Designing a minibinder against a bacterial MarR family transcriptional regulator

The target is a bacterial MarR family transcriptional regulator.

Target sequence: MNSSMALSALFLDIFRANALLVAAGDQLVAPLGLTSARWQVLGTVAMAPAPQPVAHIARDMGLARQSVQRLVNELVEAGLVELRENPHHRRSKLVCLTDQGRQAVASIHKLQRPWVDGLATGLDSEKIAIAAEVLQTLRQRLAQSTDESSD

Starting minibinder sequence: SEEERQEVIALIRHIIATAEELSAKEQALLQEAAEAANGNEPESPRGEREDKLRVTRAQLQIALALLAYYTPKLEEINQ

Backbone model:
Amino acid sequence: MNSSMALSALFLDIFRANALLVAAGDQLVAPLGLTSARWQVLGTVAMAPAPQPVAHIARDMGLARQSVQRLVNELVEAGLVELRENPHHRRSKLVCLTDQGRQAVASIHKLQRPWVDGLATGLDSEKIAIAAEVLQTLRQRLAQSTDESSD
Amino acid sequence: SEEERQEVIALIRHIIATAEELSAKEQALLQEAAEAANGNEPESPRGEREDKLRVTRAQLQIALALLAYYTPKLEEINQ
């Protein structure tokens, strides 16, 4: 199989794997009142070295700002994040974890670890690393192509 | 060659199976939306469903484009 056919098959597997990961994530975090989408935003906020506004979070995730704004509003309503004044830009509130948000992140990690360990059973770590390199290269090429088309 | 032919056939079958799964997911999301339209659905579940639908449709478009590309390739190999 040539590289173009192999890459085409990989695209299909990415689509199917994504659908399954989203569904599995929804099931995993449902007892915490979360969804895969809310989990991804919450995780991005938790991993950031400093609180960020919605626009930055959306760019970081590669998602539409409106979609991230809705998810952040849900997380505020749930008490997991709060919006604070941005000392550098008054119109751009910062998304910050609350104490309850930090507890939710810790609870997610407790659920996630055995789930990932189960999925990893029998998988070759060298093959996983190779797959990650291919996906990284693909992400870089797609991001570059998008920029050139915009101009 | 027969090996090339079998590789293209296997890829086409993979494309079709993927498109069928994506189409089924699209129909399930549309059915969910139709049922929710009869009630007062909160903004957040609707927004998440709309995001999932957008992604599903984009993926289906790619799968169908691959099908259109590789179907003629099979005919070329038969010569």
């Amino acid at each position: 199989m040539n590289s173009s056919m192999a890459l085409s098959a990989l695209f299909l597997d990415i689509f199917r794997a994504n659908a399954l990961l989203v569904a599995a994530g929804d099931q995993l975090v449902a007892p915490l009142g979360l969804t895969s989408a809310r989990w991804q935003v919450l995780g991005t906020v938790a991993m950031a070295p400093a609180p960020q506004p919605v626009a930055h979070i959306a760019r970081d995730m590669g998602l539409a700002r409106q979609s991230v704004q809705r998810l952040v509003n849900e997380l505020v309503e749930a008490g997991l994040v709060e919006l604070r004044e941005n000392p550098h830009h008054r119109r751009s509130k910062l998304v910050c974890l609350t104490d309850q948000g930090r507890q939710a992140v810790a609870s997610i990690h407790k659920l996630q670890r055995p789930w990932v360990d189960g999925l990893a059973t029998g998988l070759d770590s060298e093959k996983i690393a190779i797959a990650a390199e291919v996906l990284q290269t693909l992400r870089q090429r797609l991001a570059q192509s998008t920029d050139e088309s915009s101009d | 060659s027969e090996e090339e032919r079998q590789e293209v056939i296997a890829l086409i079958r993979h494309i079709i199976a993927t498109a069928e799964e994506l189409s089924a997911k699209e129909q399930a999301l549309l059915q969910e939306a139709a049922e929710a339209a009869n009630g007062n659905e909160p903004e957040s579940p609707r927004g998440e469903r709309e995001d999932k639908l957008r992604v599903t449709r984009a993926q289906l478009q790619i799968a169908l484009a691959l099908l259109a590309y590789y179907t003629p390739k099979l005919e070329e190999i038969n010569q």

Every structure and binding effect described here is computed rather than measured.

The starting design is the first template, meaning the best design so far, and its first variant is I15E+D51E. Ile15, in the binder's first helix, rests against target Leu12, while Asp51, in the second helix, forms a hydrogen bond with target Ser67 and a salt bridge with Arg70. With these replacements, the predicted verdict is severe impairment, and the template stays. No reliable bound arrangement emerges. Putting a charge against a leucine may be costly, and the longer acid may overshoot its partners, but the two effects cannot be separated.

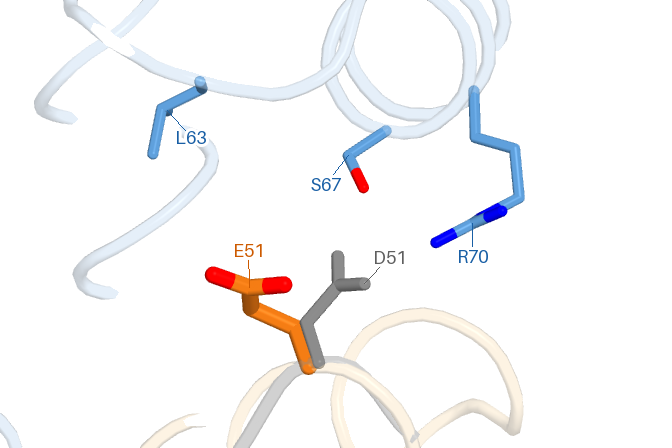
D51E is shown near target Leu63, Ser67 and Arg70, with the variant laid onto the template's pose, the old side chain gray, the new one orange and target residues blue. The close-ups each come from a single predicted structure, whose polar contacts are dashed; the text counts only contacts that most of the models share.

In G47F+Y70S, both replacements fall in the second helix. Binder Gly47 makes a backbone hydrogen bond to target Arg70, and binder Tyr70 lies against target Met5. For this variant, predicted binding deteriorates sharply, so neither is kept. The complex cannot be placed with confidence. A ring may not fit where glycine sat, and serine may be too small to cover Met5.

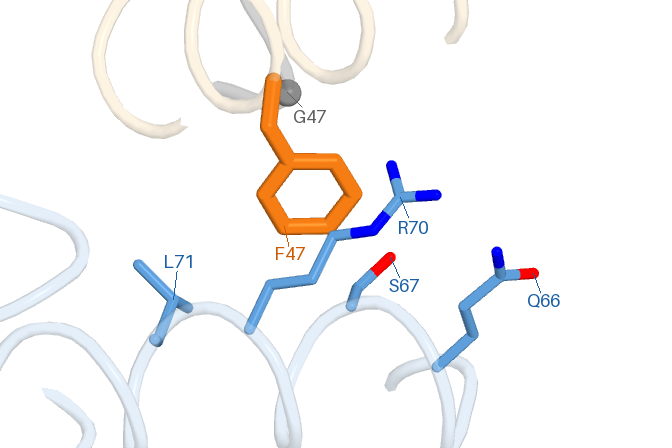
G47F is shown with target Gln66, Ser67, Arg70 and Leu71.

H14R+T18V alters the first helix, where His14 touches target Ala9 and Leu12 and hydrogen-bonds to Asp13, and Thr18 touches target Leu12 and Arg16. The pair is predicted to leave binding about the same and is set aside. Arg14 forms a salt bridge with Asp13 but lacks the histidine's packing, Val18 keeps the threonine's partners, and binder Leu66 loses touch with Leu12. Gains and losses may cancel.

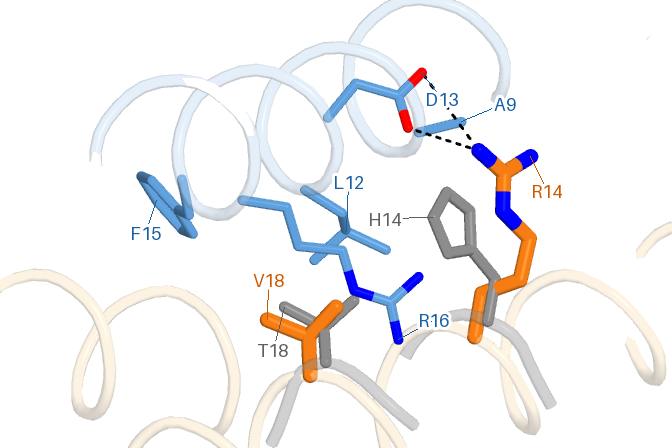
H14R+T18V is shown with target Ala9, Leu12, Asp13, Phe15 and Arg16.

K25R replaces a first-helix lysine that only grazes target Ala19. The calculations indicate that it favors complex formation, and it enters the template. Arg25 now settles against Ala19. The charge is unchanged, so the benefit plausibly comes from arginine's longer reach and broader tip.

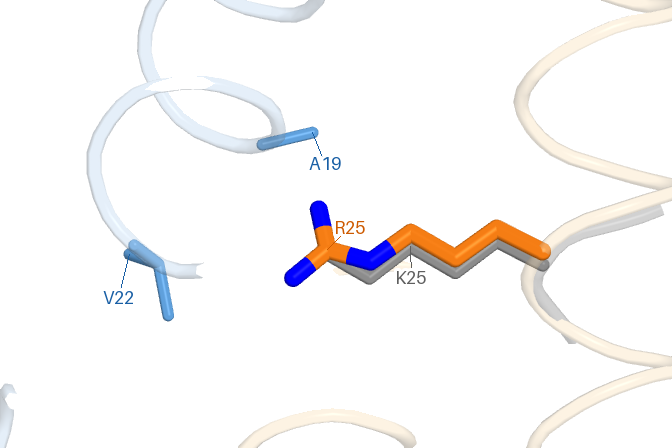
K25R is shown with target Ala19 and Val22.

V8M+E48K changes one residue in each helix. Binder Val8 touches target Met5. Binder Glu48 hydrogen-bonds to target Thr35, lies against Thr35 and Leu71, and forms a salt bridge with Arg38, although it also sits near the acidic Glu74. Relative to the template, this variant is expected to bind far worse, and it is dropped.

Met8 still touches Met5. Lys48 pairs with Glu74 but faces the like charge of Arg38 and gives up Thr35 and Leu71. Binder Arg25, Ser44 and Lys52 also lose their contacts with target Ala19, Glu74 and Asp26, respectively. The charge reversal is the likelier cause, though V8M may contribute.

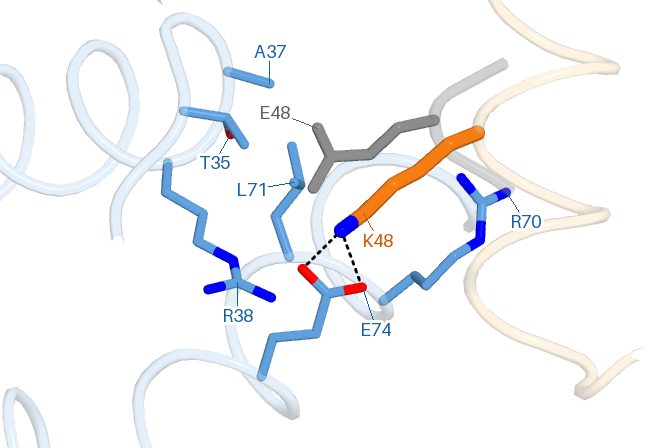
E48K is shown with target Thr35, Ala37, Arg38, Arg70, Leu71 and Glu74.

L11E+Q59E introduces two acids. Leu11, in the first helix, nestles against target Met5 and Ala9, and Gln59, in the second, leans on target Phe15. In the model, the pair pushes binding steeply downward, and the template stands. No dependable structure of the complex results. Both sites face nonpolar side chains, which probably offer a carboxylate little in return for the water it must shed.

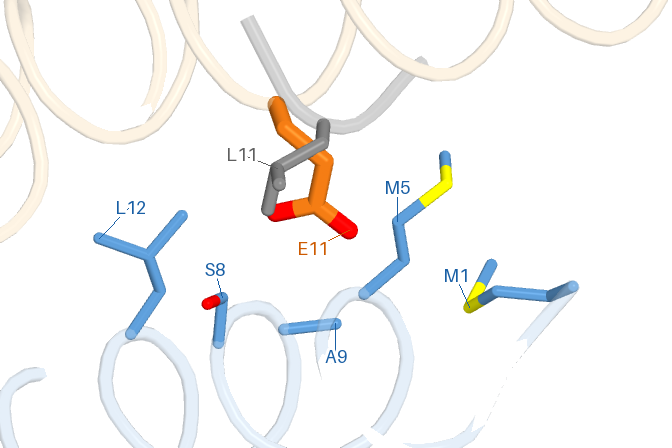
L11E is shown with target Met1, Met5, Ser8, Ala9 and Leu12.

H14K returns to binder His14, which in this template touches target Ala9 and Leu12 and hydrogen-bonds to Asp13 and Arg16. If lysine is introduced, the computed verdict is improvement, and this variant becomes the template. Lys14 forms a salt bridge with Asp13 while still lying against Leu12. It seems to serve both neighbors, with a charged tip for the acid and a hydrocarbon stem for the leucine. Arg14, tried alongside T18V, supplies only the salt bridge.

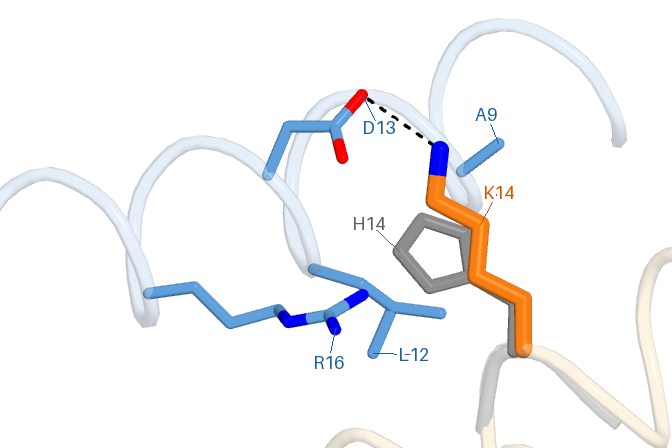
H14K is shown with target Ala9, Leu12, Asp13 and Arg16.

S44G+P45V replaces two residues early in the second helix, neither of which holds a steady target contact in this template. For this variant, predicted binding improves, and both are carried forward. The backbone of Gly44 hydrogen-bonds to target Glu74, while Val45 makes no lasting contact. Losing the serine side chain may allow a closer approach, or removing proline may relax the local backbone; neither replacement can take the credit alone.

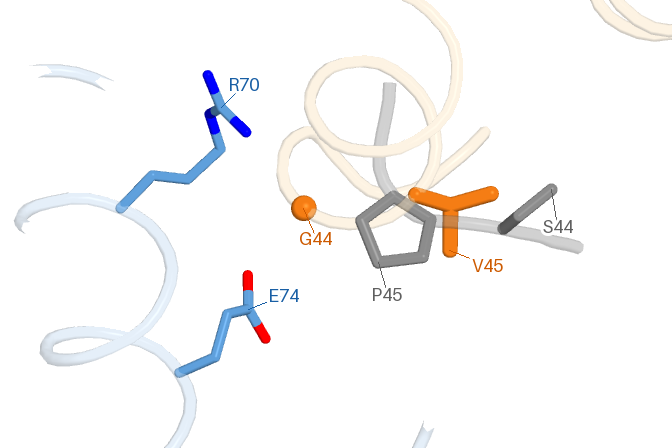
S44G+P45V is shown with target Arg70 and Glu74, the old binder laid onto the new pose.

N38G+N40G changes binder asparagines in the first helix and the loop after it, both without persistent target contacts. The pair is predicted to leave binding essentially unchanged and is not adopted. The glycines also stay clear of the target, which probably explains the outcome. Elsewhere, binder Glu21 gains some packing against target Arg16, without evident benefit.

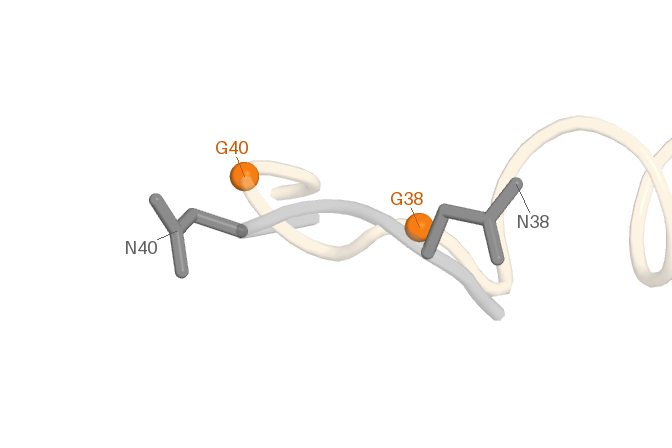
N38G+N40G is shown, with no target residue close enough to draw.

E21K reverses the charge of Glu21, a first-helix residue that forms a salt bridge with target Arg16. The calculations indicate that it disfavors complex formation, so glutamate stays. Lys21 lies against Arg16, but the two carry the same charge. Packing apparently cannot make up for turning an attraction into a repulsion.

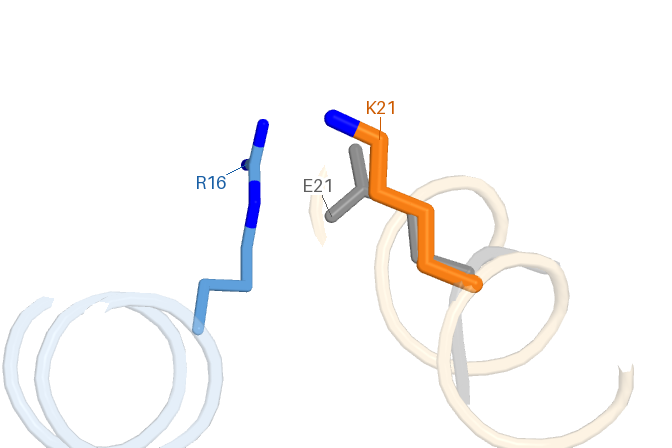
E21K is shown with target Arg16.

E48D+E75I shortens binder Glu48, the partner of target Thr35, Arg38 and Leu71, and replaces Glu75, a second-helix residue with no steady contact. Relative to the template, this variant is expected to bind worse, and it is discarded. Asp48 pairs with target Arg70 instead of its former partners, binder Gly44 gains a backbone hydrogen bond to Arg70, and Ile75 stays off the target. Together with the Lys48 variant, this suggests that both length and charge matter at position 48, although neither variant isolates it.

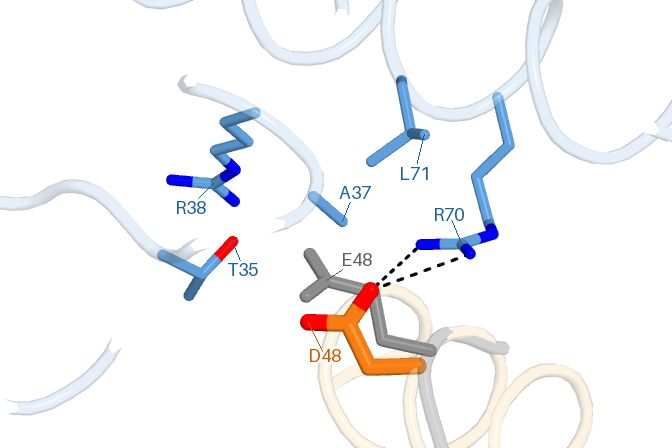
E48D is shown with target Thr35, Ala37, Arg38, Arg70 and Leu71.

E3Q removes a charge near the start of the first helix, where Glu3 has no regular contact with the target. By prediction, it moves binding in neither direction, and the template keeps Glu3. Gln3 is equally uninvolved, so this charge probably matters little to the interface.

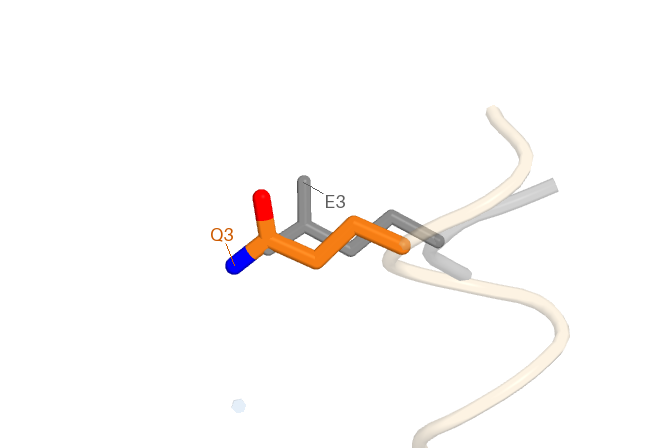
E3Q is shown, with no target residue near enough to appear.

T18V+P72A combines a replacement of Thr18, which touches target Leu12 and Arg16, with one of Pro72, a second-helix residue without a steady contact. With both introduced, the predicted verdict is improvement, and they join the template. Val18 keeps the same partners and Ala72 gains none, while binder Tyr70 picks up target Ser8 and binder Leu66 loses Leu12.

Valine may suit the neighboring leucine better than threonine does, and alanine restores a backbone NH that proline denies the helix. Since T18V brings no net gain alongside H14R and is never tried alone, the source of the benefit is uncertain.

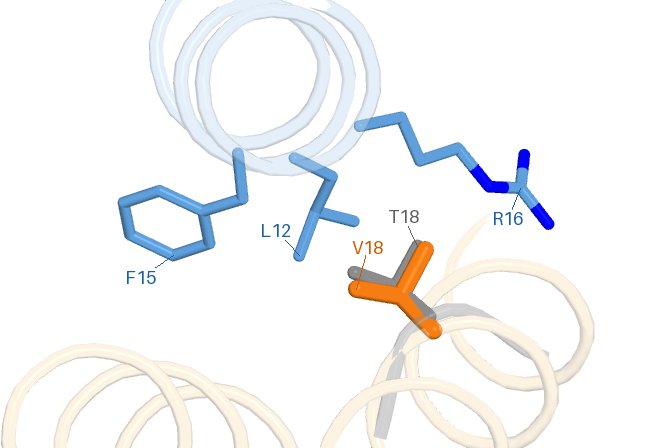
T18V is shown with target Leu12, Phe15 and Arg16.

E21R again replaces the binder glutamate that pairs with target Arg16. For this variant, predicted binding deteriorates greatly, and Glu21 remains. Arg21 brings a positive charge close to Arg16 without even the packing that lysine offers. Both basic replacements point to a need for an acid here.

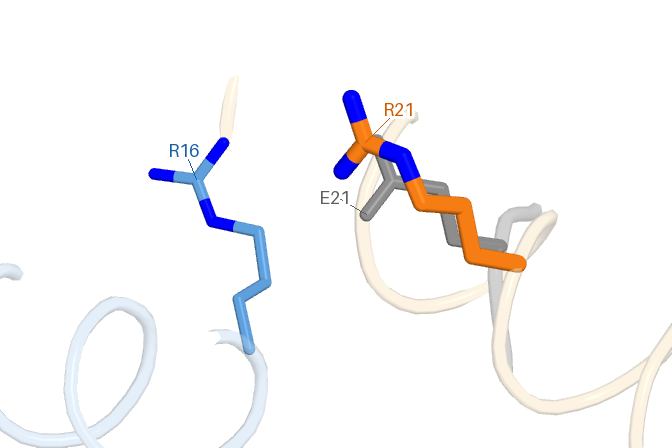
E21R is shown with target Arg16.

K52Y replaces a second-helix lysine that forms a salt bridge with target Asp26. It is predicted to leave binding roughly where it is, and lysine is retained. Tyr52 gives up the bridge and only brushes target Asn18, Ala19 and Val22. Either the bridge contributes little or these light contacts offset its loss.

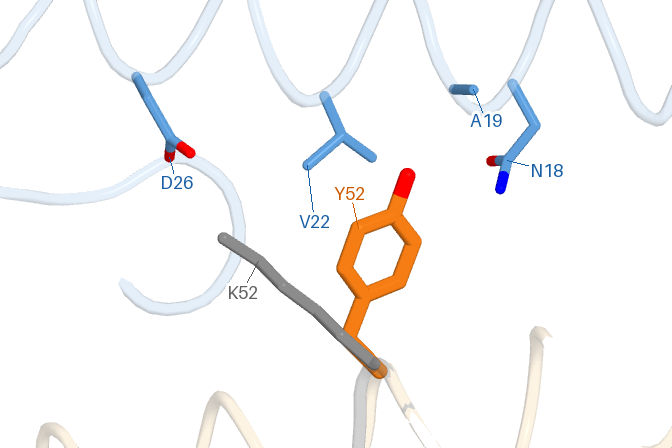
K52Y is shown with target Asn18, Ala19, Val22 and Asp26.

K14I puts a branched nonpolar residue in place of binder Lys14, which lies against target Leu12 and pairs with Asp13. The calculations indicate that it disfavors complex formation, so it is not kept. Ile14 cannot form the salt bridge and scarcely reaches Leu12. Of the residues tried here, lysine appears to combine reach, packing and charge best.

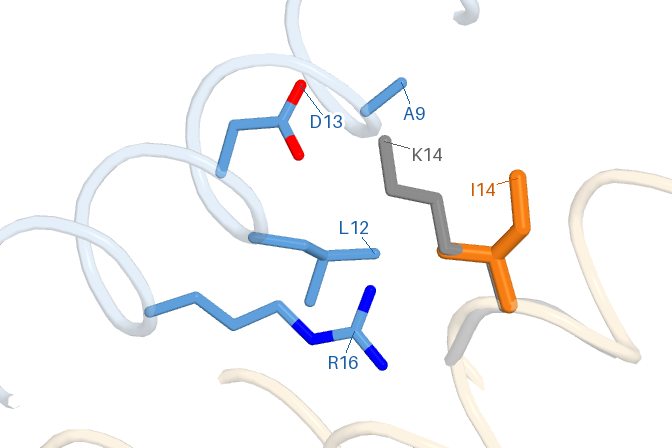
K14I is shown with target Ala9, Leu12, Asp13 and Arg16.

G47A adds a methyl group to binder Gly47, whose backbone hydrogen-bonds to target Arg70. Relative to the template, it is expected to bind worse, and glycine stays. Ala47 touches Arg70, but the hydrogen bond is gone. Alanine usually suits a helix better than glycine, yet here even a methyl may hold the arginine away from the backbone.

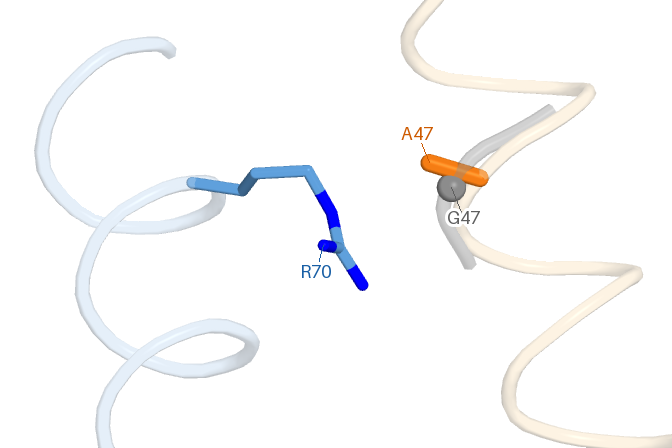
G47A is shown with target Arg70.

G47P places a proline at the same binder glycine, the backbone partner of target Arg70. In the model it pushes binding downward, and the template is unchanged. Like alanine, Pro47 rests against Arg70 without the hydrogen bond, and it may also strain the helix. These results and the earlier Phe47 variant are consistent with a site that has little room for a side chain.

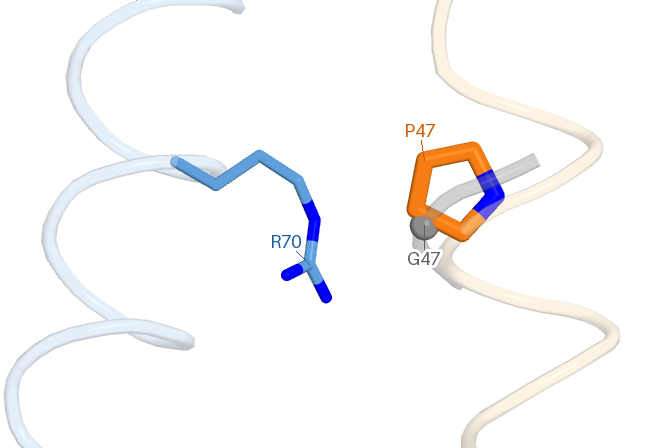
G47P is shown with target Arg70.

The best design overall carries H14K+T18V+K25R+S44G+P45V+P72A. It is predicted to bind far better than the starting design, with a confidently modelled interface.

Final sequence: SEEERQEVIALIRKIIAVAEELSAREQALLQEAAEAANGNEPEGVRGEREDKLRVTRAQLQIALALLAYYTAKLEEINQ

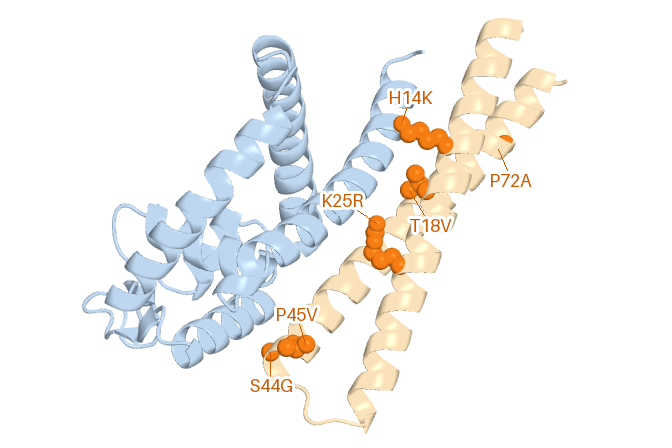
The whole final complex is shown with the target pale blue, the binder pale orange and the side chains that differ from the start as orange spheres.

Against this target, the predictions favor a largely nonpolar face over the target's Met5, Ser8, Ala9, Leu12 and Phe15. Binder Val8, Leu11, Ile15, Val18, Ile62, Leu66 and Tyr70 supply it, with Gln59 also against Phe15 and Glu7 at target Met1. Several of these are never varied, so their role rests on modelled contacts alone. Beside that face, the predictions favor matched charges: lysine at binder position 14 for target Asp13, and glutamate at 21 for Arg16. Arginine is preferred to lysine at 25, although its contact with Ala19 is not a steady feature of the final model.

Along the second helix, they favor glycine at 47 for a backbone hydrogen bond to target Arg70, and the full length of Glu48 to reach Thr35, Arg38 and Leu71. Binder Asp51 engages target Ser67 and Arg70, and binder Arg54 also hydrogen-bonds to Ser67. Gly44, whose backbone meets target Glu74, is favored together with Val45, as Ala72 is with Val18. Position 52 accepts lysine or tyrosine, and the replacements tried at 3, 38 and 40 make little difference.

The predictions argue most directly against a positive charge at 21, isoleucine at 14, and alanine or proline at 47. With less certainty, because these replacements come in pairs, they also discourage acids at 11, 15 and 59, a shorter or basic residue at 48, a longer acid at 51, and a small residue at 70.